# Shaping a nanobody against a Mucilaginibacter thioredoxin

The target is a thiol-disulfide isomerase/thioredoxin from Mucilaginibacter, and the binder is a 112-residue nanobody.

Target sequence: MKKTILILCLITLVGVATKAQSTSINSFIADDQGILINSIAPDIVLPGINGYDIDANKSNYKYLLVNFWASWDRASRKQNPYFIKALDKFQSQGFGIMSVSVDSNVDFWQQAIKEDGTSGFLHLIDRDGLKSVYLKEFKVDFIPANFLIDNTGKVIAKNLRKNELYKLLATLLPDH

Starting nanobody: EVQLVESGGGLVQAGGSLRLSCVASGITISRHYMAWYRQPPGNERDWVATIASGFTEYADSVKGRFTVSRDNAKNTLYLQMNSLEPEDTATYYCWDFQYDIWGQGTLVTVSS

The site spans helices, strands and loops. It includes hydrophobic side chains such as Ile49, Leu87 and Leu122, polar ones such as Asn50, Asp88 and Gln91, and a loop carrying Ser119 and Gly120. Numbering runs sequentially along each chain, without an antibody scheme.

Every structure and verdict on binding here is computed, not measured. Each mutant is built from, and compared with, the parent sequence, meaning the best design up to that point.

## CDR2 and the target's polar side chains

Is Glu57→Gln, in CDR2, a predicted upgrade or downgrade? An upgrade. The binder's glutamate has no steady contact, whereas glutamine hydrogen-bonds to the target's Asn50 and the backbone of its Asp53. The amide probably helps because it can donate hydrogen bonds and brings no negative charge near that aspartate. Gln57 joins the parent sequence.

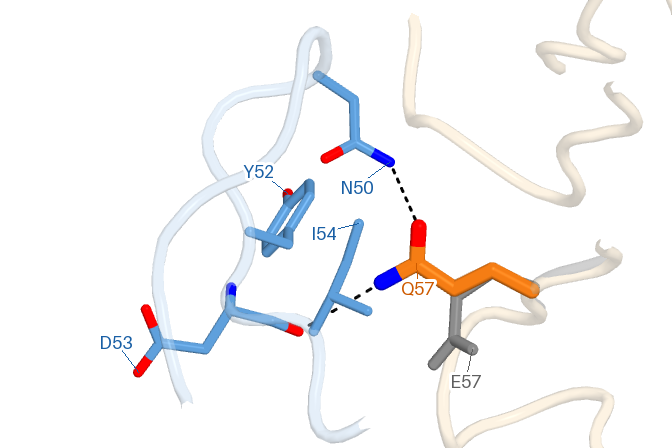
Glu57→Gln beside target Asn50, Tyr52, Asp53 and Ile54, with the old side chain gray, the new one orange and target residues blue. Here and below, any dashes link polar atoms that lie close in one sampled model; a bond that most other predictions lack is treated as absent in the text.

How does Ser53→Arg, also in CDR2, change predicted binding? It boosts it. Arginine keeps serine's contacts with target Leu87 and Gly120, adding a salt bridge to Asp88 and a hydrogen bond to Gln91. Its reach and charge seem to suit this helix, although the binder's Arg31 loses some packing against Asp88. Arg53 is carried forward.

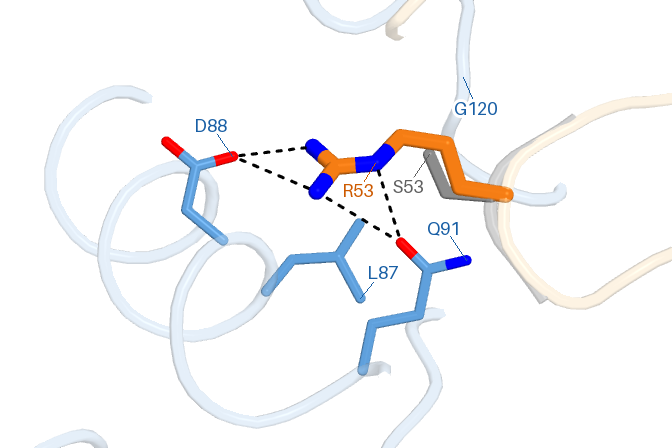
Ser53→Arg with target Leu87, Asp88, Gln91 and Gly120.

## CDR2 between the Gly120 loop and the strands

Are Thr28→Lys in CDR1, Ala52→Val in CDR2 and Tyr99→Ser in CDR3 likely to make the binder stickier together? No, likely less sticky. Positions 28 and 99 have no steady contact before or after, and valine, like alanine, rests against target Gly120. However, the binder's Tyr33 loses its hold on target Ser119, and Arg53 loses its backbone bond to Gly120. This mutant cannot tell us which substitution is responsible.

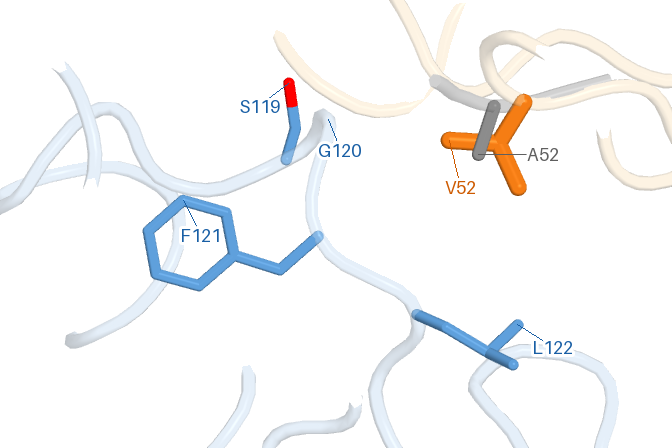
Ala52→Val with target Ser119, Gly120, Phe121 and Leu122.

Does the CDR2 combination of Arg53→Ser, Gly54→Ile and Gln57→Phe model as better, worse or a tie? Worse. Isoleucine trades glycine's backbone bond to target Tyr61 for packing against Tyr61, Gln91, Phe95 and Gly96, and phenylalanine lies against target Ile54 and Leu122. Meanwhile, the salt bridge from binder position 53 and the hydrogen bonds from 57 disappear. The added hydrophobic contact apparently fails to repay those losses.

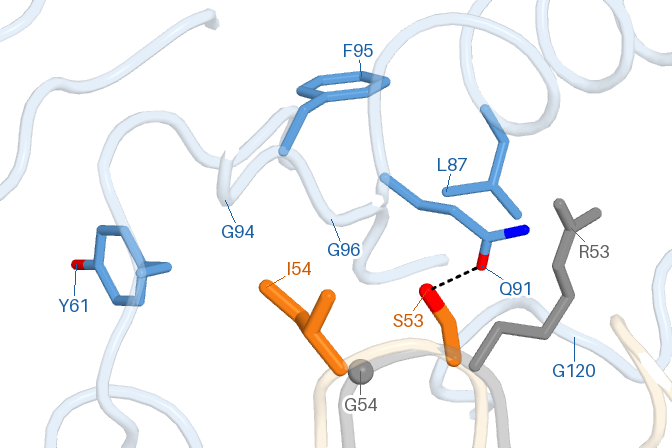
Arg53→Ser and Gly54→Ile with target Tyr61, Leu87, Gln91, Phe95, Gly96 and Gly120.

Would Ala52→Val alone be expected to hold the target more firmly than the parent sequence does? No, less firmly. Valine still meets target Gly120, but the binder's Arg31 loses its backbone bond to that glycine, and Tyr33 again lets go of Ser119. In this parent sequence, the branched side chain may nudge the target loop away from CDR1.

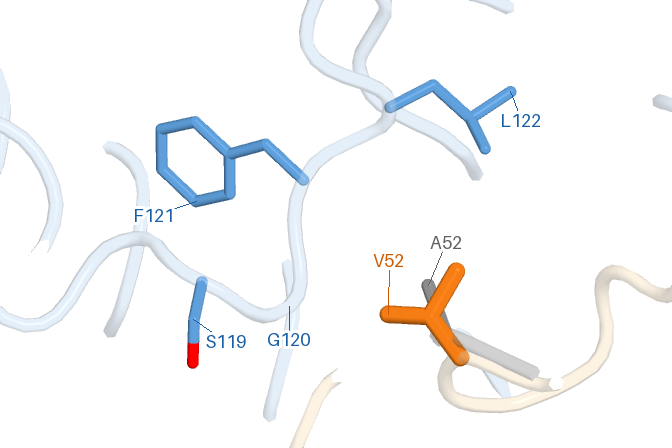
Ala52→Val on its own, with target Ser119, Gly120, Phe121 and Leu122.

Is Gly54→His, in CDR2, an upgrade or a downgrade in the models? A large downgrade. Histidine gives up the backbone bond to target Tyr61, settling against Leu87, Gln91 and Gly120 and hydrogen-bonding to Gln91. The binder shifts, and its Arg31 loses both the Asp88 salt bridge and the Gly120 backbone bond. Glycine may matter here because it leaves room and lets the loop turn tightly.

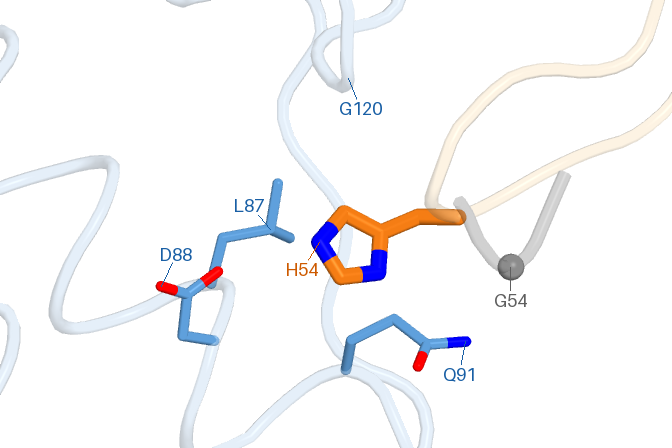
Gly54→His with target Leu87, Asp88, Gln91 and Gly120, the old binder laid onto the new pose.

What does Gln57→Phe alone do to predicted binding? It erodes it badly. The ring contacts target Ile54 and Leu122 but cannot replace glutamine's hydrogen bonds to Asn50 and the Asp53 backbone. The binder's Phe55 also moves off target Ile54. Since glutamine beats both glutamate and phenylalanine, this spot seems to want a neutral hydrogen-bonding side chain.

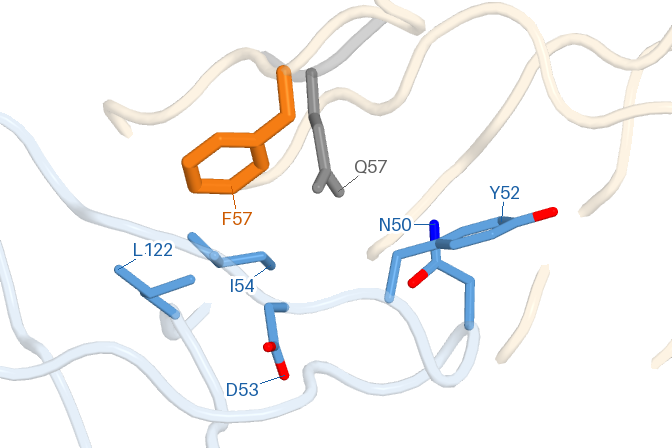
Gln57→Phe with target Asn50, Tyr52, Asp53, Ile54 and Leu122.

Is a mutant combining Ala52→Val, Arg53→Gln and Tyr99→Ser likely to be stickier? Yes, likely stickier. Binder position 53 leaves the target's Asp88 helix: glutamine nestles against Tyr61, Gly96 and Ile97 and hydrogen-bonds to the Ile97 backbone. Val52 stays against target Gly120, Ser99 makes no steady contact, and the binder's Tyr33 now bonds to target Ser119 backbone to backbone.

Glutamine's new niche is a plausible explanation, but no mutant isolates it. Valine was unfavorable alone, so its effect may depend on its neighbors. All three substitutions enter the parent sequence.

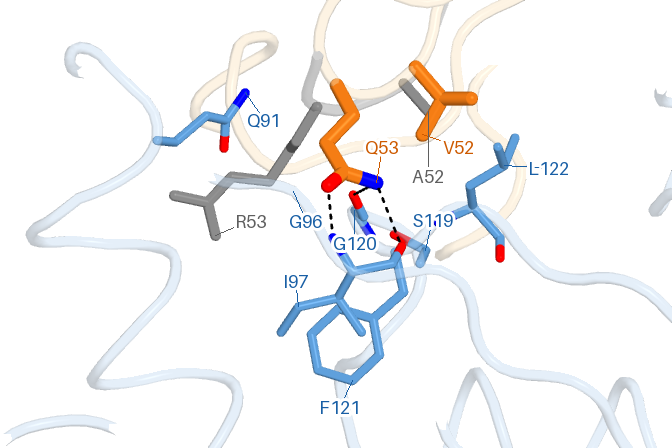
Arg53→Gln and Ala52→Val with target Gln91, Gly96, Ile97, Ser119, Gly120 and Leu122.

Is Val52→Pro predicted to be better, worse or a tie? Worse. Proline touches target Leu122 in place of Gly120, while the binder's Gln53 gains contact with Phe121. The contacts offer no clear explanation, though proline's rigid ring could distort CDR2. Val52 stays.

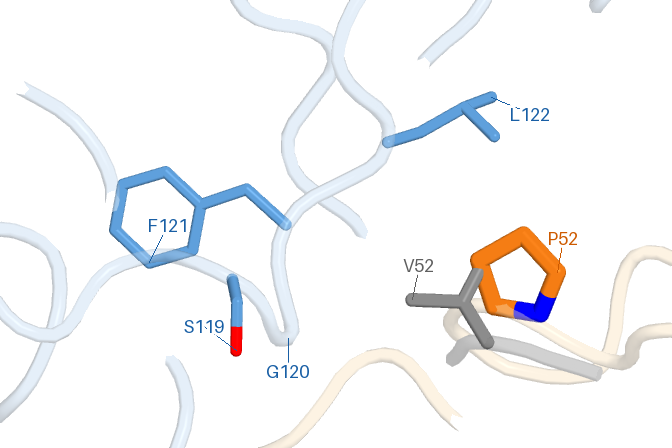
Val52→Pro with target Ser119, Gly120, Phe121 and Leu122.

Does Phe55→Leu, further along CDR2, leave the target more firmly bound in the models? No, about as firmly. Both side chains lie against target Ile54 and Leu122, which suggests that this patch needs hydrophobic cover but not necessarily an aromatic ring. With no clear gain, the parent sequence keeps Phe55.

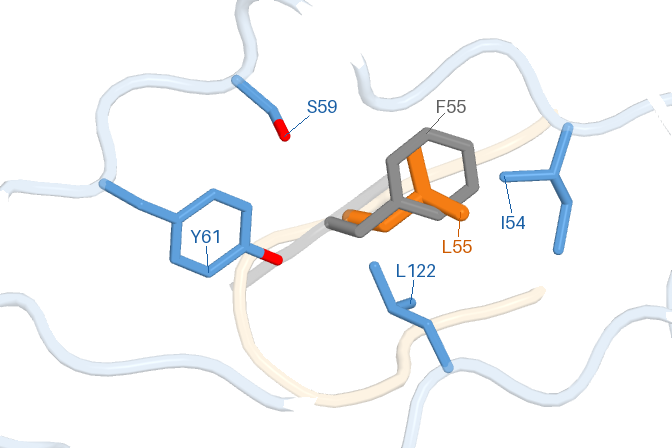
Phe55→Leu with target Ile54, Ser59, Tyr61 and Leu122.

## CDR1 against Ile49, Ser119 and Asp88

Is Tyr33→Arg, in CDR1, a computed upgrade or downgrade? A steep downgrade. Arginine keeps the contact with target Ile49 and the backbone bond to Ser119, but loses tyrosine's packing against that serine. A flexible, charged side chain is probably a poor replacement for a flat ring beside hydrophobic Ile49.

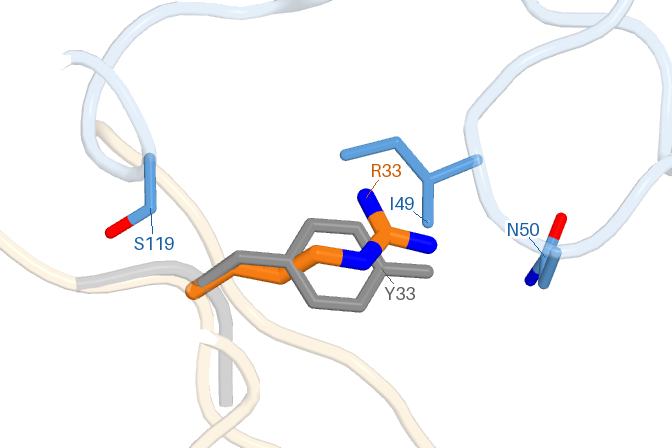
Tyr33→Arg with target Ile49, Asn50 and Ser119.

How does His32→Ser, next door, affect predicted binding? It leaves it about as is. Either residue only grazes target Ser119 and Gly120. The binder's Tyr33 loses its Ser119 contacts, but in CDR3, Phe97 gains a hydrogen bond to target Lys114 and Gln98 gains one to Ser119, perhaps compensating. His32 remains.

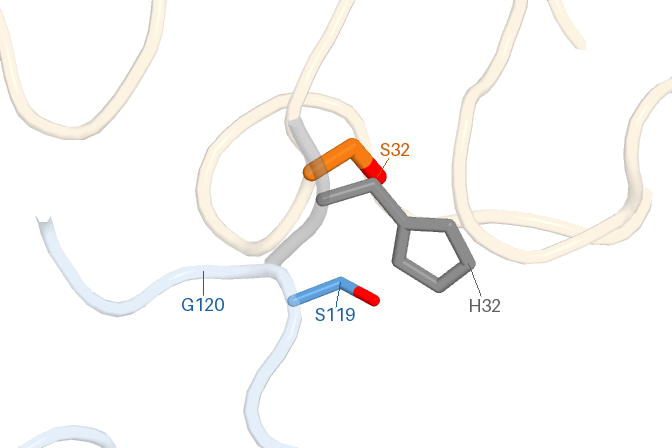
His32→Ser with target Ser119 and Gly120.

Are Arg31→Ser and Tyr33→Glu in CDR1, with Asp100→Gly in CDR3, likely to make the binder stickier? No, likely far less sticky. Ser31 keeps the backbone bond to target Gly120 and adds one to Ser119, but the Asp88 salt bridge is gone. Glu33 puts a charge beside target Ile49, and Gly100 drops aspartate's faint contact with Lys114. The CDR1 changes are plausible culprits, though their shares cannot be separated.

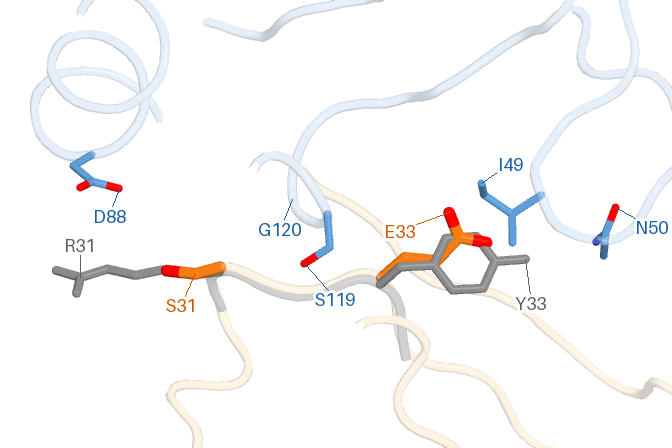
Tyr33→Glu and Arg31→Ser with target Ile49, Asn50, Asp88, Ser119 and Gly120.

Does Arg31→Asn alone model as better, worse or a tie? Worse. Arginine forms a salt bridge with target Asp88 and a backbone bond with Gly120, while asparagine merely brushes Gln91, Ser119 and Gly120. Length and positive charge both appear useful for reaching the acidic helix residue, so Arg31 stays.

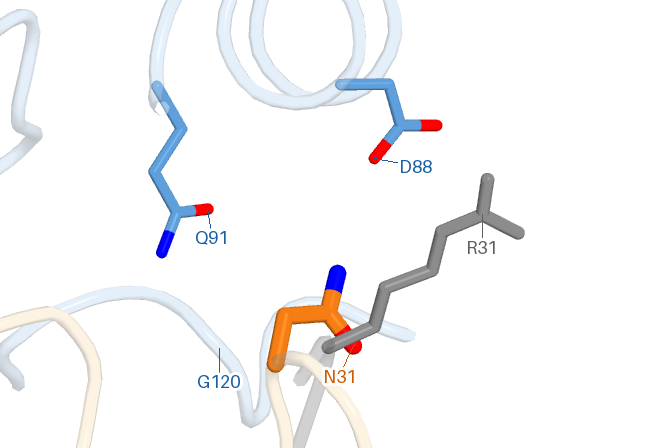
Arg31→Asn with target Asp88, Gln91 and Gly120.

## CDR2 beside Gly120 and Ile97

Would Thr50→Val and Val52→Trp in CDR2, plus Asp100→Asn in CDR3, be expected to give a firmer grip? No, a far weaker one. In the parent sequence, Val52 sits against target Gly120, while Thr50 and Asp100 lightly touch target Asn50 and Lys114, respectively. The mutant cannot be placed reliably on the target, so its contacts are unknown. Tryptophan may be too bulky there, but it is not tested alone.

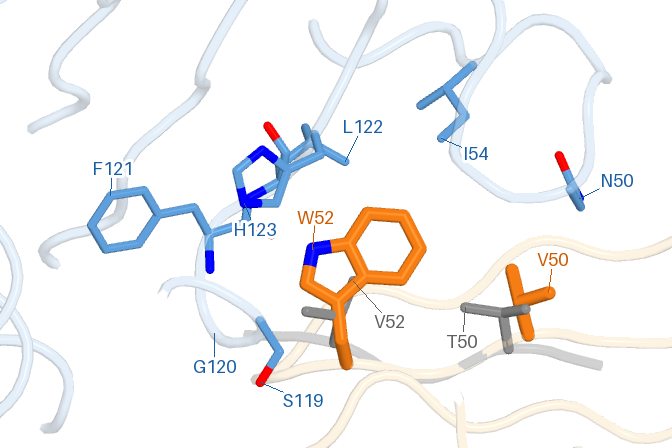
Val52→Trp and Thr50→Val with target Asn50, Ile54, Ser119, Gly120, Phe121 and Leu122.

Is Gln53→Asp a predicted upgrade or downgrade? A large downgrade. Aspartate abandons the niche at target Tyr61, Gly96 and Ile97 and hydrogen-bonds to Gln91 instead, while the binder's Tyr33 loses its Ser119 contacts. The shorter side chain probably cannot reach the Ile97 backbone, and its charge may be unwelcome near target Asp88. Gln53 stays.

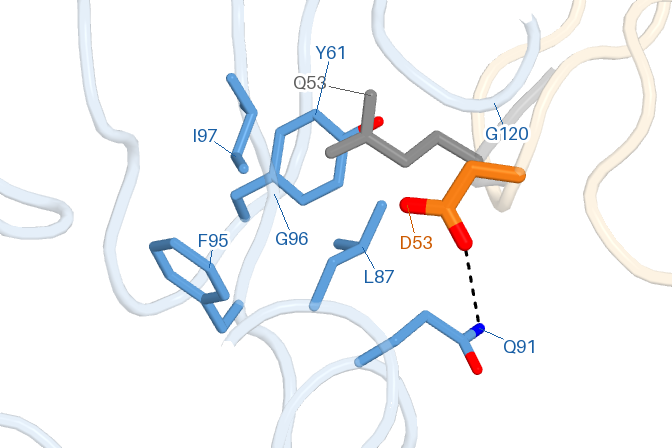
Gln53→Asp with target Tyr61, Leu87, Gln91, Gly96 and Ile97.

## What this target wants from a binder

The best design overall carries Ala52→Val, Ser53→Gln (by way of arginine), Glu57→Gln and Tyr99→Ser. It is predicted to bind far better than the starting nanobody, with a confidently modelled interface.

Final nanobody: EVQLVESGGGLVQAGGSLRLSCVASGITISRHYMAWYRQPPGNERDWVATIVQGFTQYADSVKGRFTVSRDNAKNTLYLQMNSLEPEDTATYYCWDFQSDIWGQGTLVTVSS

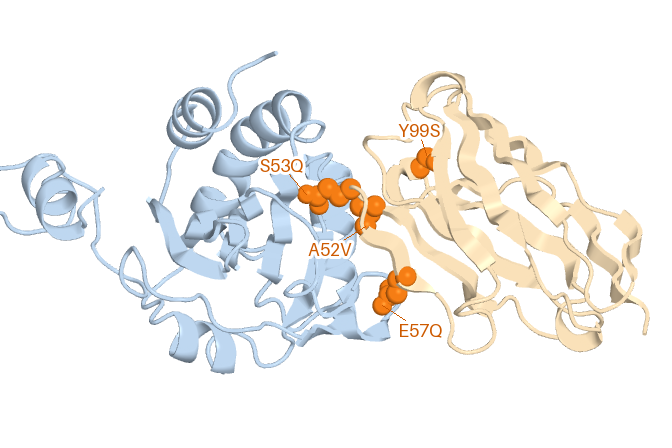
The final complex, with the target pale blue, the binder pale orange and side chains that differ from the start as orange spheres.

In CDR1, the predictions favor arginine at 31 to pair with target Asp88, and tyrosine at 33 to cover Ile49 and Ser119. Position 32 tolerates serine.

In CDR2, they favor glutamine at 57 for target Asn50 and the Asp53 backbone, glycine at 54, and a hydrophobic residue at 55 over target Ile54 and Leu122. Position 53 suits a long polar side chain: arginine reaching Asp88 or, in the best combination, glutamine reaching the Ile97 backbone. Position 52 seems to need a compact residue, with valine succeeding only alongside Gln53 and Ser99.

Framework Trp47 meets target Asn50 and Tyr52. In CDR3, Phe97 lies against target Ile49, Gln110, Ile113, Lys114 and Ser119, and Gln98 bonds to the Lys114 backbone. These binder residues are never varied, so their alternatives remain untested.

The predictions argue against short side chains at binder position 31, charge at 33, proline or possibly great bulk at 52, acids at 53 and 57, and large side chains at 54. They also disfavor trading the hydrogen bonds at 57 for hydrophobic contact.